# Reading a nanobody interface with GTP cyclohydrolase I

The target is GTP cyclohydrolase I from Lactobacillaceae: MFQAGYGRYATYGVIAVLPGEIIDSIWHIIDRNLQGVVPLQNMLNFNLGEKEGKLTITFTEADNAAIKITFDLPYSWNEEFPKEVLAYDDGRSQTILLPSEAS

The starting binder is a nanobody: EVQLVESGGGLVQTGGSLRLSCTASGSISDFIFMGWYRQVPGTQYELVAGINSEDNTYYEDSVKGRFTISRDNAKNTLYLQMNSLKPEDTGMYYCAGLISRAGDVSWGQGTQVTVSS

Predicted complex (target, then binder):
Amino acid sequence: MFQAGYGRYATYGVIAVLPGEIIDSIWHIIDRNLQGVVPLQNMLNFNLGEKEGKLTITFTEADNAAIKITFDLPYSWNEEFPKEVLAYDDGRSQTILLPSEAS
Amino acid sequence: EVQLVESGGGLVQTGGSLRLSCTASGSISDFIFMGWYRQVPGTQYELVAGINSEDNTYYEDSVKGRFTISRDNAKNTLYLQMNSLKPEDTGMYYCAGLISRAGDVSWGQGTQVTVSS
């Protein structure tokens, strides 16, 4: 899941609330930090939080709730950031979306 | 940069125990995730057990109840206690970790575990 070289998108809902560099950081985490390190399912959860004024992103998976990995990012926290985004791989394309957009 | 070195592998009979160690050249408290991986020749690496910076643990289903991952930050060492070993546990065991935020993954060179019947 989440092999590089597939079409990668973010929904308009995500683009409206997250800077592009943060969206790019989520793809970088998938490609460089998660691939081959943990088993990846077709739906990935990313919780956005704050530590000392800086953004954190916590990766979780539904069927592997014990896998919980928190990444510190160099970007300032913004209270208007969504608390969660999802990444979905449908086998043809890969999309970052809001939980409200997954139904 | 950070080097990981595994030890403690060997030959053991079915039902036996081994304790694997993974010693880091730097502080393991900087790792946001560490894990033990195994490879049977001709297969992909499999995450056997993992531990995050909050000490939450993950275990592959086939090892739950038999294996325990732990770490000792003072000794910069990650452990895998392997009990009730089975022949299917045979393989090369690797330690790996994510160091610092958005960093690359560091891998050890591996230690062989062989479980005889």
């Amino acid at each position: 899941m989440f092999q590089a070289g597939y079409g990668r998108y973010a929904t308009y809902g995500v683009i409206a609330v997250l800077p592009g560099e943060i969206i790019d950081s989520i793809w970088h985490i998938i490609d460089r930090n998660l691939q081959g390190v943990v088993p990846l399912q077709n739906m990935l959860n990313f919780n956005l939080g704050e530590k000392e004024g800086k953004l954190t992103i916590t990766f979780t998976e539904a069927d592997n709730a014990a896998i919980k990995i928190t990444f510190d990012l160099p970007y300032s926290w913004n209270e208007e950031f969504p608390k969660e985004v999802l990444a979905y791989d449908d086998g043809r394309s890969q999309t970052i979306l809001l939980p409200s957009e997954a139904s | 940069e950070v080097q990981l070195v595994e030890s403690g592998g060997g030959l053991v009979q079915t039902g036996g125990s081994l304790r694997l160690s993974c010693t880091a050249s730097g502080s393991i408290s900087d790792f946001i995730f560490m894990g033990w991986y195994r490879q049977v020749p001709g297969t992909q690496y499999e995450l056997v057990a993992g531990i995050n910076s909050e000490d939450n643990t993950y275990y592959e289903d086939s090892v739950k109840g038999r294996f325990t991952i732990s770490r000792d930050n003072a000794k910069n060492t990650l452990y895998l206690q392997m009990n009730s070993l089975k022949p299917e546990d045979t393989g090369m065991y690797y330690c790996a970790g994510l160091i610092s935020r958005a960093g690359d993954v560091s891998w050890g060179q591996g230690t062989q575990v062989t479980v005889s019947s």

The target site combines helical residues (Arg32, Asn33), a loop (Val37 to Pro39), and a second loop running into a strand (Asn64 to Leu73). Numbering is sequential along each chain, and residues belong to the binder unless marked as the target's. Every structure and binding outcome here is computed, not measured.

Each mutant is built on and compared with the current lead, initially the starting nanobody.

## The CDR loops across the helix and strand

In silico, Ile32 to Ala in CDR1 with Leu98 to Ile in CDR3 should raise affinity. Alanine largely gives up packing on target Ile69 and Phe71. Ile98 keeps target Asn33 and Phe71 and trades Ile69 for Val37, while Asp104 gains a salt bridge to target Arg32. CDR3 may sit better against the helix, though neither mutation can take sole credit. This mutant becomes the current lead.

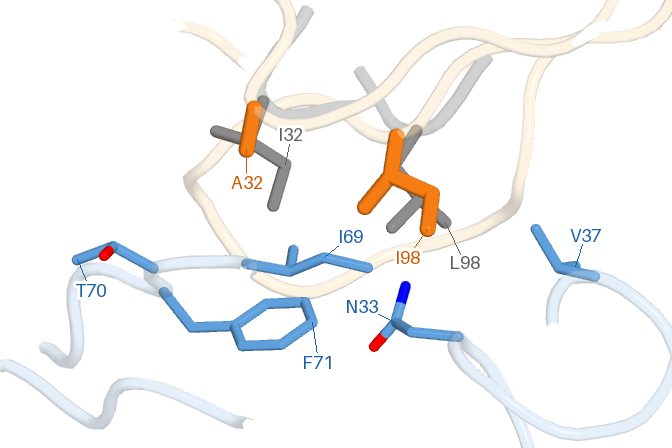
Leu98 to Ile and Ile32 to Ala near target Asn33, Val37, Ile69 and Phe71, with old side chains gray, new ones orange and target residues blue. These views use one predicted model apiece and draw its polar contacts as dashes; the discussion ignores those that don't recur across predictions.

When Tyr58 to Arg in CDR2 and Asp104 to Arg in CDR3 are introduced, the predicted complex is weaker. Arg58 exchanges packing on target Pro39 and Ile67 for contact with Asn64 and a salt bridge to Glu61. Arg104 loses the bridge to target Arg32, whose charge it now shares.

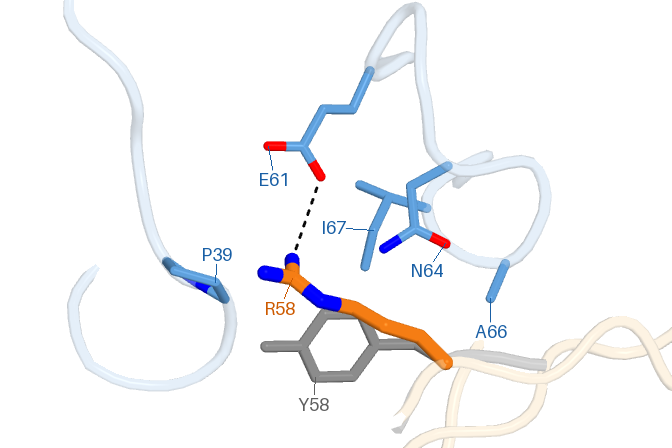
Tyr58 to Arg near target Pro39, Glu61, Asn64 and Ile67.

Assuming the binder acquires Ala32 to His and Val105 to Trp, the modelled complex will be far less stable. His32 packs on target Thr70, and Trp105, in CDR3, hydrogen-bonds to the target's Asn33 backbone. However, Phe33 leaves target Val38 and Asn52 loses its hydrogen bond to the target's Lys68 backbone. The added bulk probably displaces established contacts.

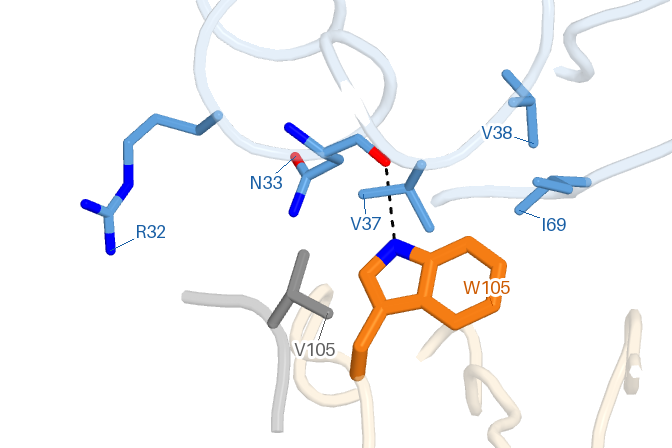
Val105 to Trp near target Asn33, Val37 and Ile69.

With Asp104 to Glu and Val105 to Thr, the predicted grip loosens. Glutamate keeps the charge but loses the bridge to target Arg32, so length may matter. Threonine, valine's shape with a polar hydroxyl, only grazes target Asn33 and Val37, where valine packs.

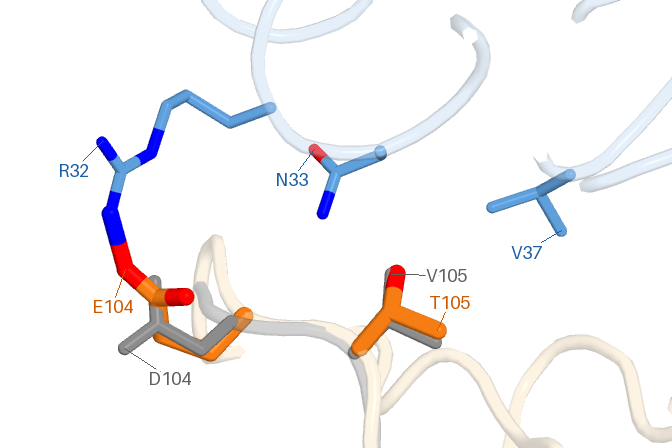
Val105 to Thr and Asp104 to Glu near target Arg32, Asn33 and Val37.

## CDR2 and CDR3 along the target's loop and strand

The mutant carrying Tyr58 to Leu and Ser100 to Phe is expected to engage the target less strongly than the current lead. Leu58 keeps target Ile67 but swaps Pro39 for Ala66, and Asn52 again lets go of target Lys68. Phe100 packs on target Thr70, giving up serine's backbone and side-chain hydrogen bonds to target Asp72.

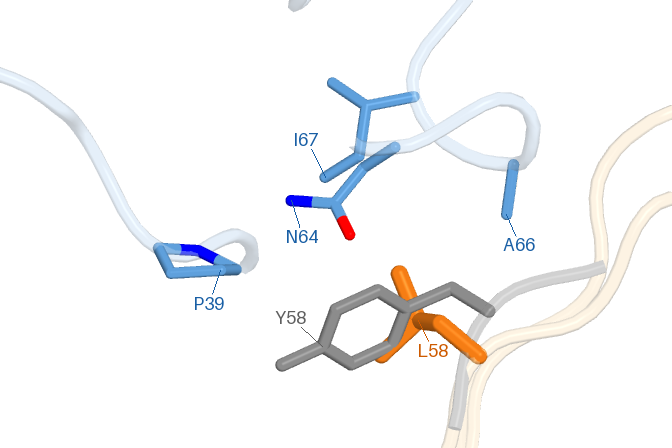
Tyr58 to Leu near target Pro39, Ala66 and Ile67.

Introduced together, Asp55 to Gly and Ser100 to Arg have essentially no effect on predicted binding. Position 55 makes no lasting contact either way. Arg100 keeps the backbone bond to target Asp72 and adds a salt bridge, but nearby target Lys51, also positive, may offset that attraction.

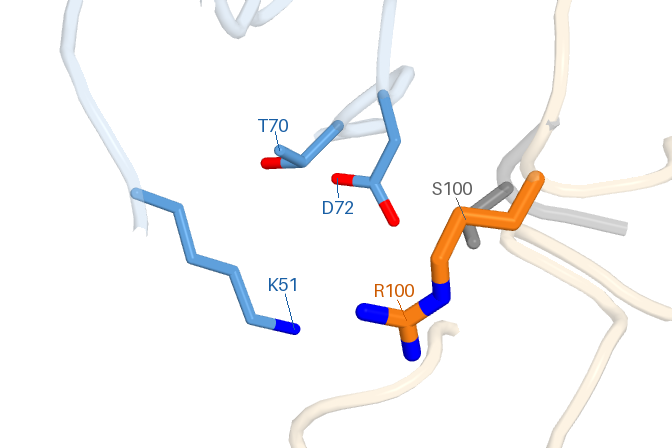
Ser100 to Arg near target Lys51, Thr70 and Asp72.

In silico, Asn56 to Tyr with Arg101 to Ser should raise affinity. Old and new residues merely brush the target, position 56 around Ala66 and position 101 at Asp72. Ser100 even loses its side-chain hydrogen bond, so the contacts do not explain the gain. Both mutations join the current lead.

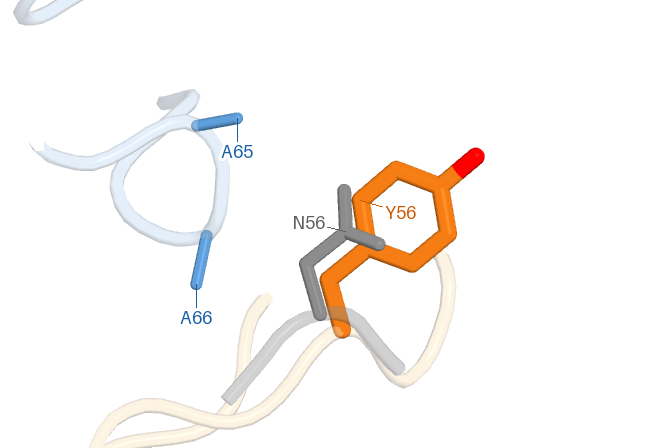
Asn56 to Tyr near target Ala65 and Ala66.

When Ser101 to Arg and Ala102 to Gly are introduced, the modelled complex is much weaker. Position 101 stays peripheral. Glycine lacks the methyl group that packs on target Phe71 and may make CDR3 more flexible; Ile98 also slips off target Asn33.

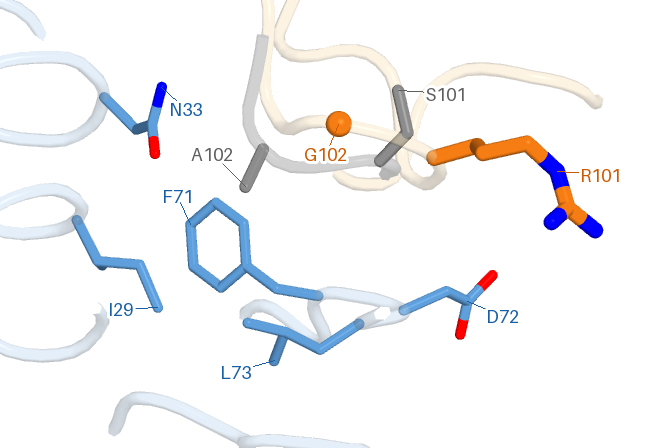
Ala102 to Gly and Ser101 to Arg near target Asn33, Phe71 and Asp72.

Assuming the binder acquires Tyr56 to Ser and Ser100 to Asn, the predicted complex will be about as stable as before. Position 56 remains marginal, suggesting that its ring is dispensable. Asn100 preserves the bond to target Asp72, which uses only backbone atoms.

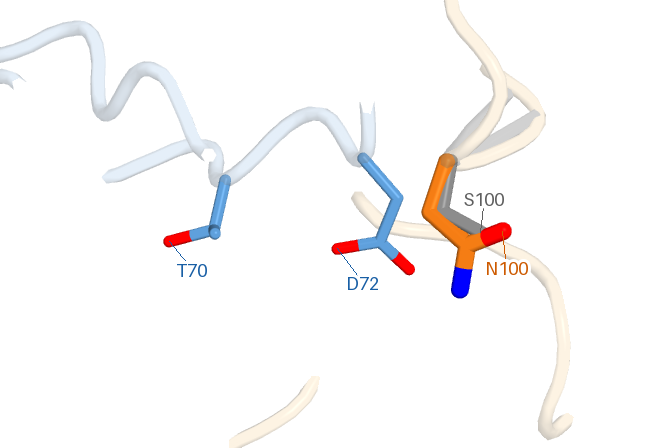
Ser100 to Asn near target Thr70 and Asp72.

## The nonpolar patch and its borders

With Ile98 to Tyr and Val105 to Leu, the predicted grip loosens sharply. Both original residues pack on target Asn33 and Val37, and Ile98 also on Ile69 and Phe71. Larger side chains may not fit, but the mutant has no reliable pose to confirm this.

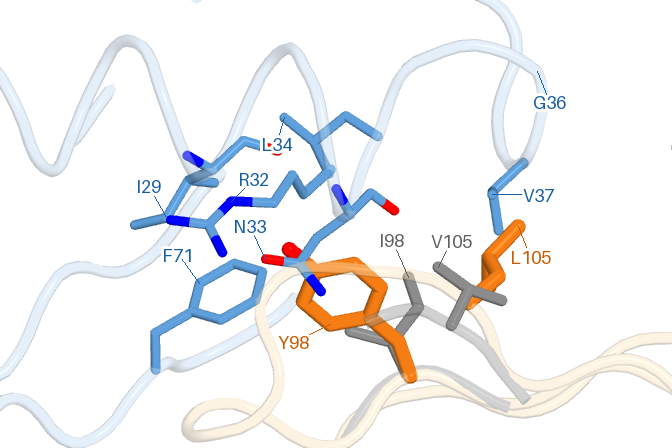
Ile98 to Tyr and Val105 to Leu, laid onto the earlier design's pose, near target Asn33, Val37 and Phe71.

The mutant carrying Glu54 to Asp and Val105 to Trp is expected to engage far less strongly than the current lead. Asp54 retains the salt bridge to target Lys68. Trp105 reaches target Val38, which Phe33 and framework Leu47 both lose, and Asn52 releases target Lys68. Tryptophan has now accompanied two large drops, suggesting crowding.

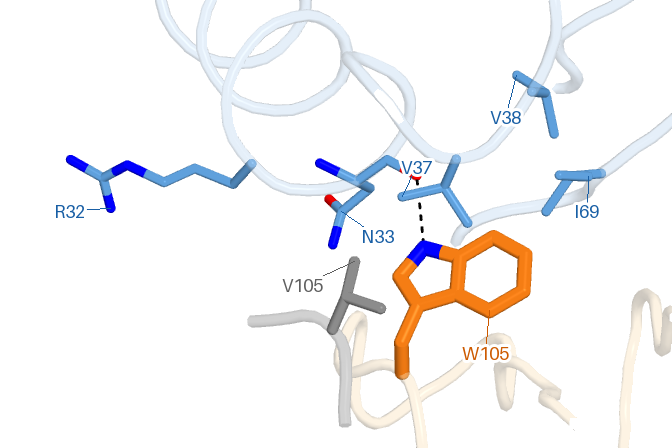
Val105 to Trp near target Asn33, Val37 and Val38.

Introduced together, Thr57 to Ala and Ala102 to Gly severely impair predicted binding. Position 57 hardly touches target Ala66 in either form. Gly102 again forfeits target Phe71, and the Leu47 and Asn52 contacts go too. Glycine, common to two large losses, is the likelier cause.

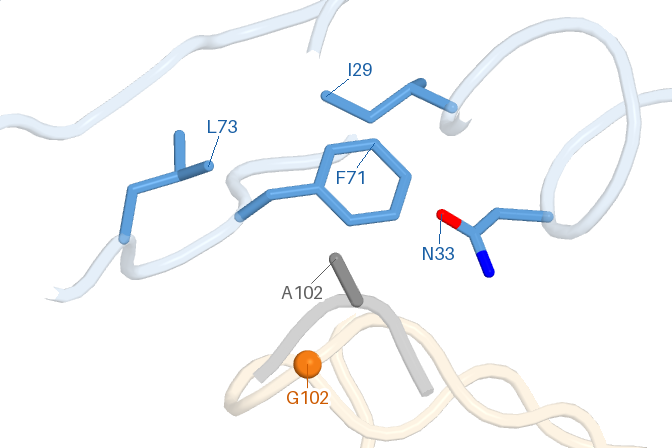
Ala102 to Gly near target Asn33 and Phe71.

In silico, Phe33 to Val with Gly103 to Leu should greatly lower affinity. Valine shrinks the side chain covering target Val38 and Ile69, while leucine adds bulk where the backbone hydrogen-bonds to target Asn33. Either could be disruptive, but no trustworthy pose emerges.

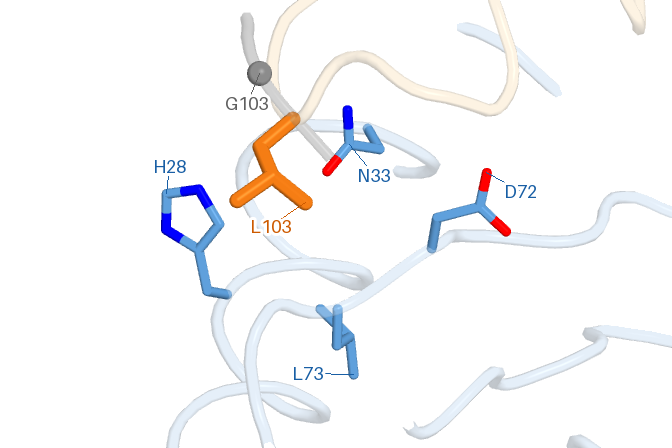
Gly103 to Leu near target His28, Asn33 and Asp72.

## Contacts around the strand

When Thr57 to Phe and Ser100 to Asn are introduced, the modelled complex is weaker. Phe57 only skims target Ala66, as threonine does, and Asn100 keeps its backbone bond, but Leu47 leaves target Val38. Since Asn100 was tolerated earlier, Phe57 is the more plausible cause.

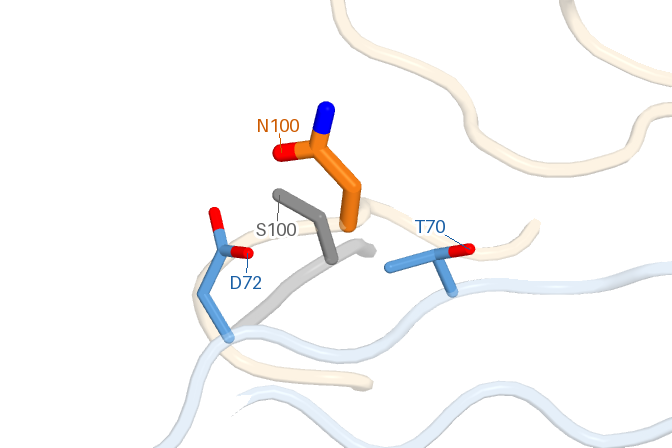
Ser100 to Asn near target Thr70 and Asp72.

Assuming the binder acquires Ile99 to Leu and Ser100 to Arg, the predicted complex will be more stable. Position 99 just grazes target Phe71 either way. Arg100 adds packing and a salt bridge to target Asp72, despite nearby target Lys51. Arg100 brought no gain in an earlier mutant, so Leu99 or the changed background may matter. This becomes the current lead.

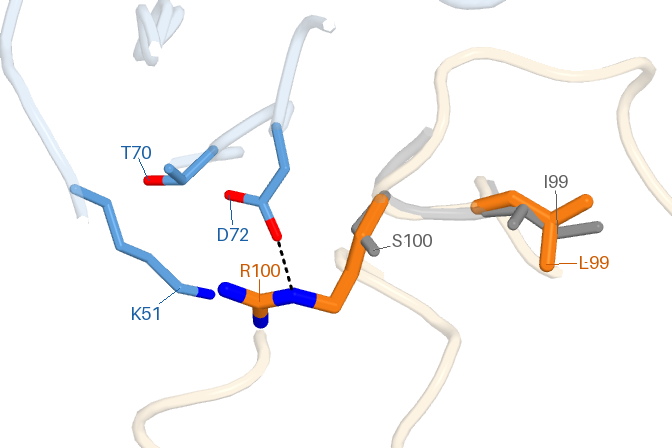
Ser100 to Arg and Ile99 to Leu near target Lys51, Thr70 and Asp72.

With Ala32 to Tyr and Leu99 to Phe, the predicted grip loosens greatly. Phe99 has no lasting contact. Tyr32 packs on target Phe71 and bonds to the target's Asp72 backbone, apparently displacing CDR3: Arg100 and Gly103 lose their backbone hydrogen bonds, and Ala102 its packing.

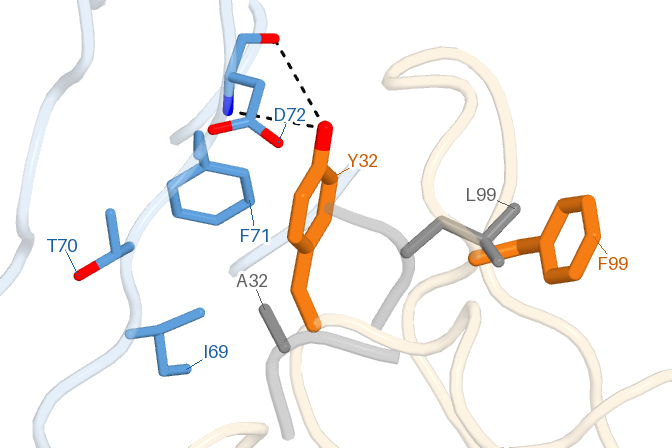
Ala32 to Tyr and Leu99 to Phe near target Ile69, Phe71 and Asp72.

The mutant carrying Asn52 to Ile and Ala102 to Asn is expected to engage less strongly than the current lead. Isoleucine's side chain cannot hydrogen-bond to target Lys68 and packs on Ala66 and Ile67 instead. Asn102 exchanges target Asn33 and Phe71 for a backbone bond to Thr70. The pose shifts, breaking Glu54's salt bridge.

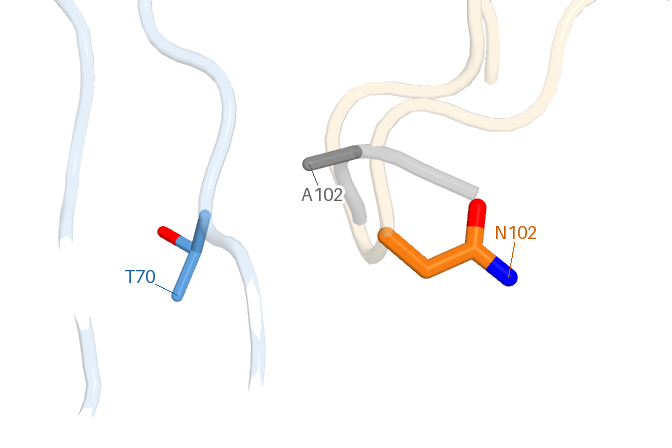
Ala102 to Asn near target Thr70, with the old binder laid onto the new pose.

## The whole interface

The best design carries Ala32, Tyr56, Ile98, Leu99, Arg100 and Ser101. It has a confidently modelled interface and is predicted to bind far better than the starting nanobody.

Its sequence is: EVQLVESGGGLVQTGGSLRLSCTASGSISDFAFMGWYRQVPGTQYELVAGINSEDYTYYEDSVKGRFTISRDNAKNTLYLQMNSLKPEDTGMYYCAGILRSAGDVSWGQGTQVTVSS

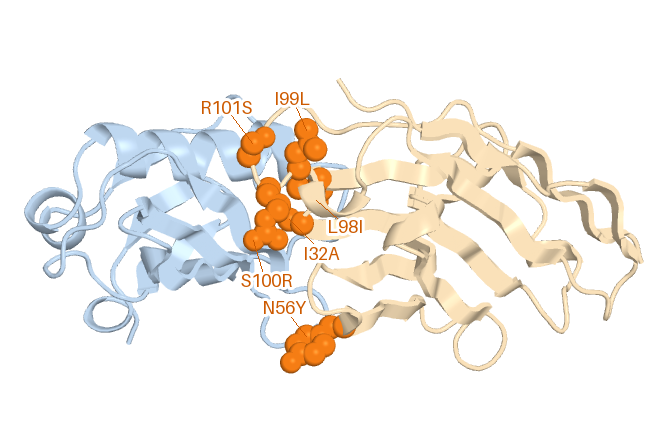
The final complex, with the target pale blue, the binder pale orange and side chains differing from the start as orange spheres.

The predictions favor a closely fitted nonpolar center: Phe33, Leu47, Ile98, Ala102 and Val105 against target Val37, Val38, Ile69 and Phe71, with Tyr58 on target Ile67. Around it they favor hydrogen bonds from Tyr37 and Asn52 to the target backbone, from the Gly103 backbone to target Asn33, and between the backbones of position 100 and target Asp72. An acidic residue at 54 complements target Lys68, and Asp104 fares better than the replacements tried. Position 100 accepts serine, asparagine or arginine, and position 32 appears best kept small.

Because the mutations come in pairs, individual assignments remain inferences. Still, the predictions argue against rings at 32, added bulk at 98, 103 or 105, and glycine at 102, and against new contacts that come at the cost of the existing packing and backbone bonds.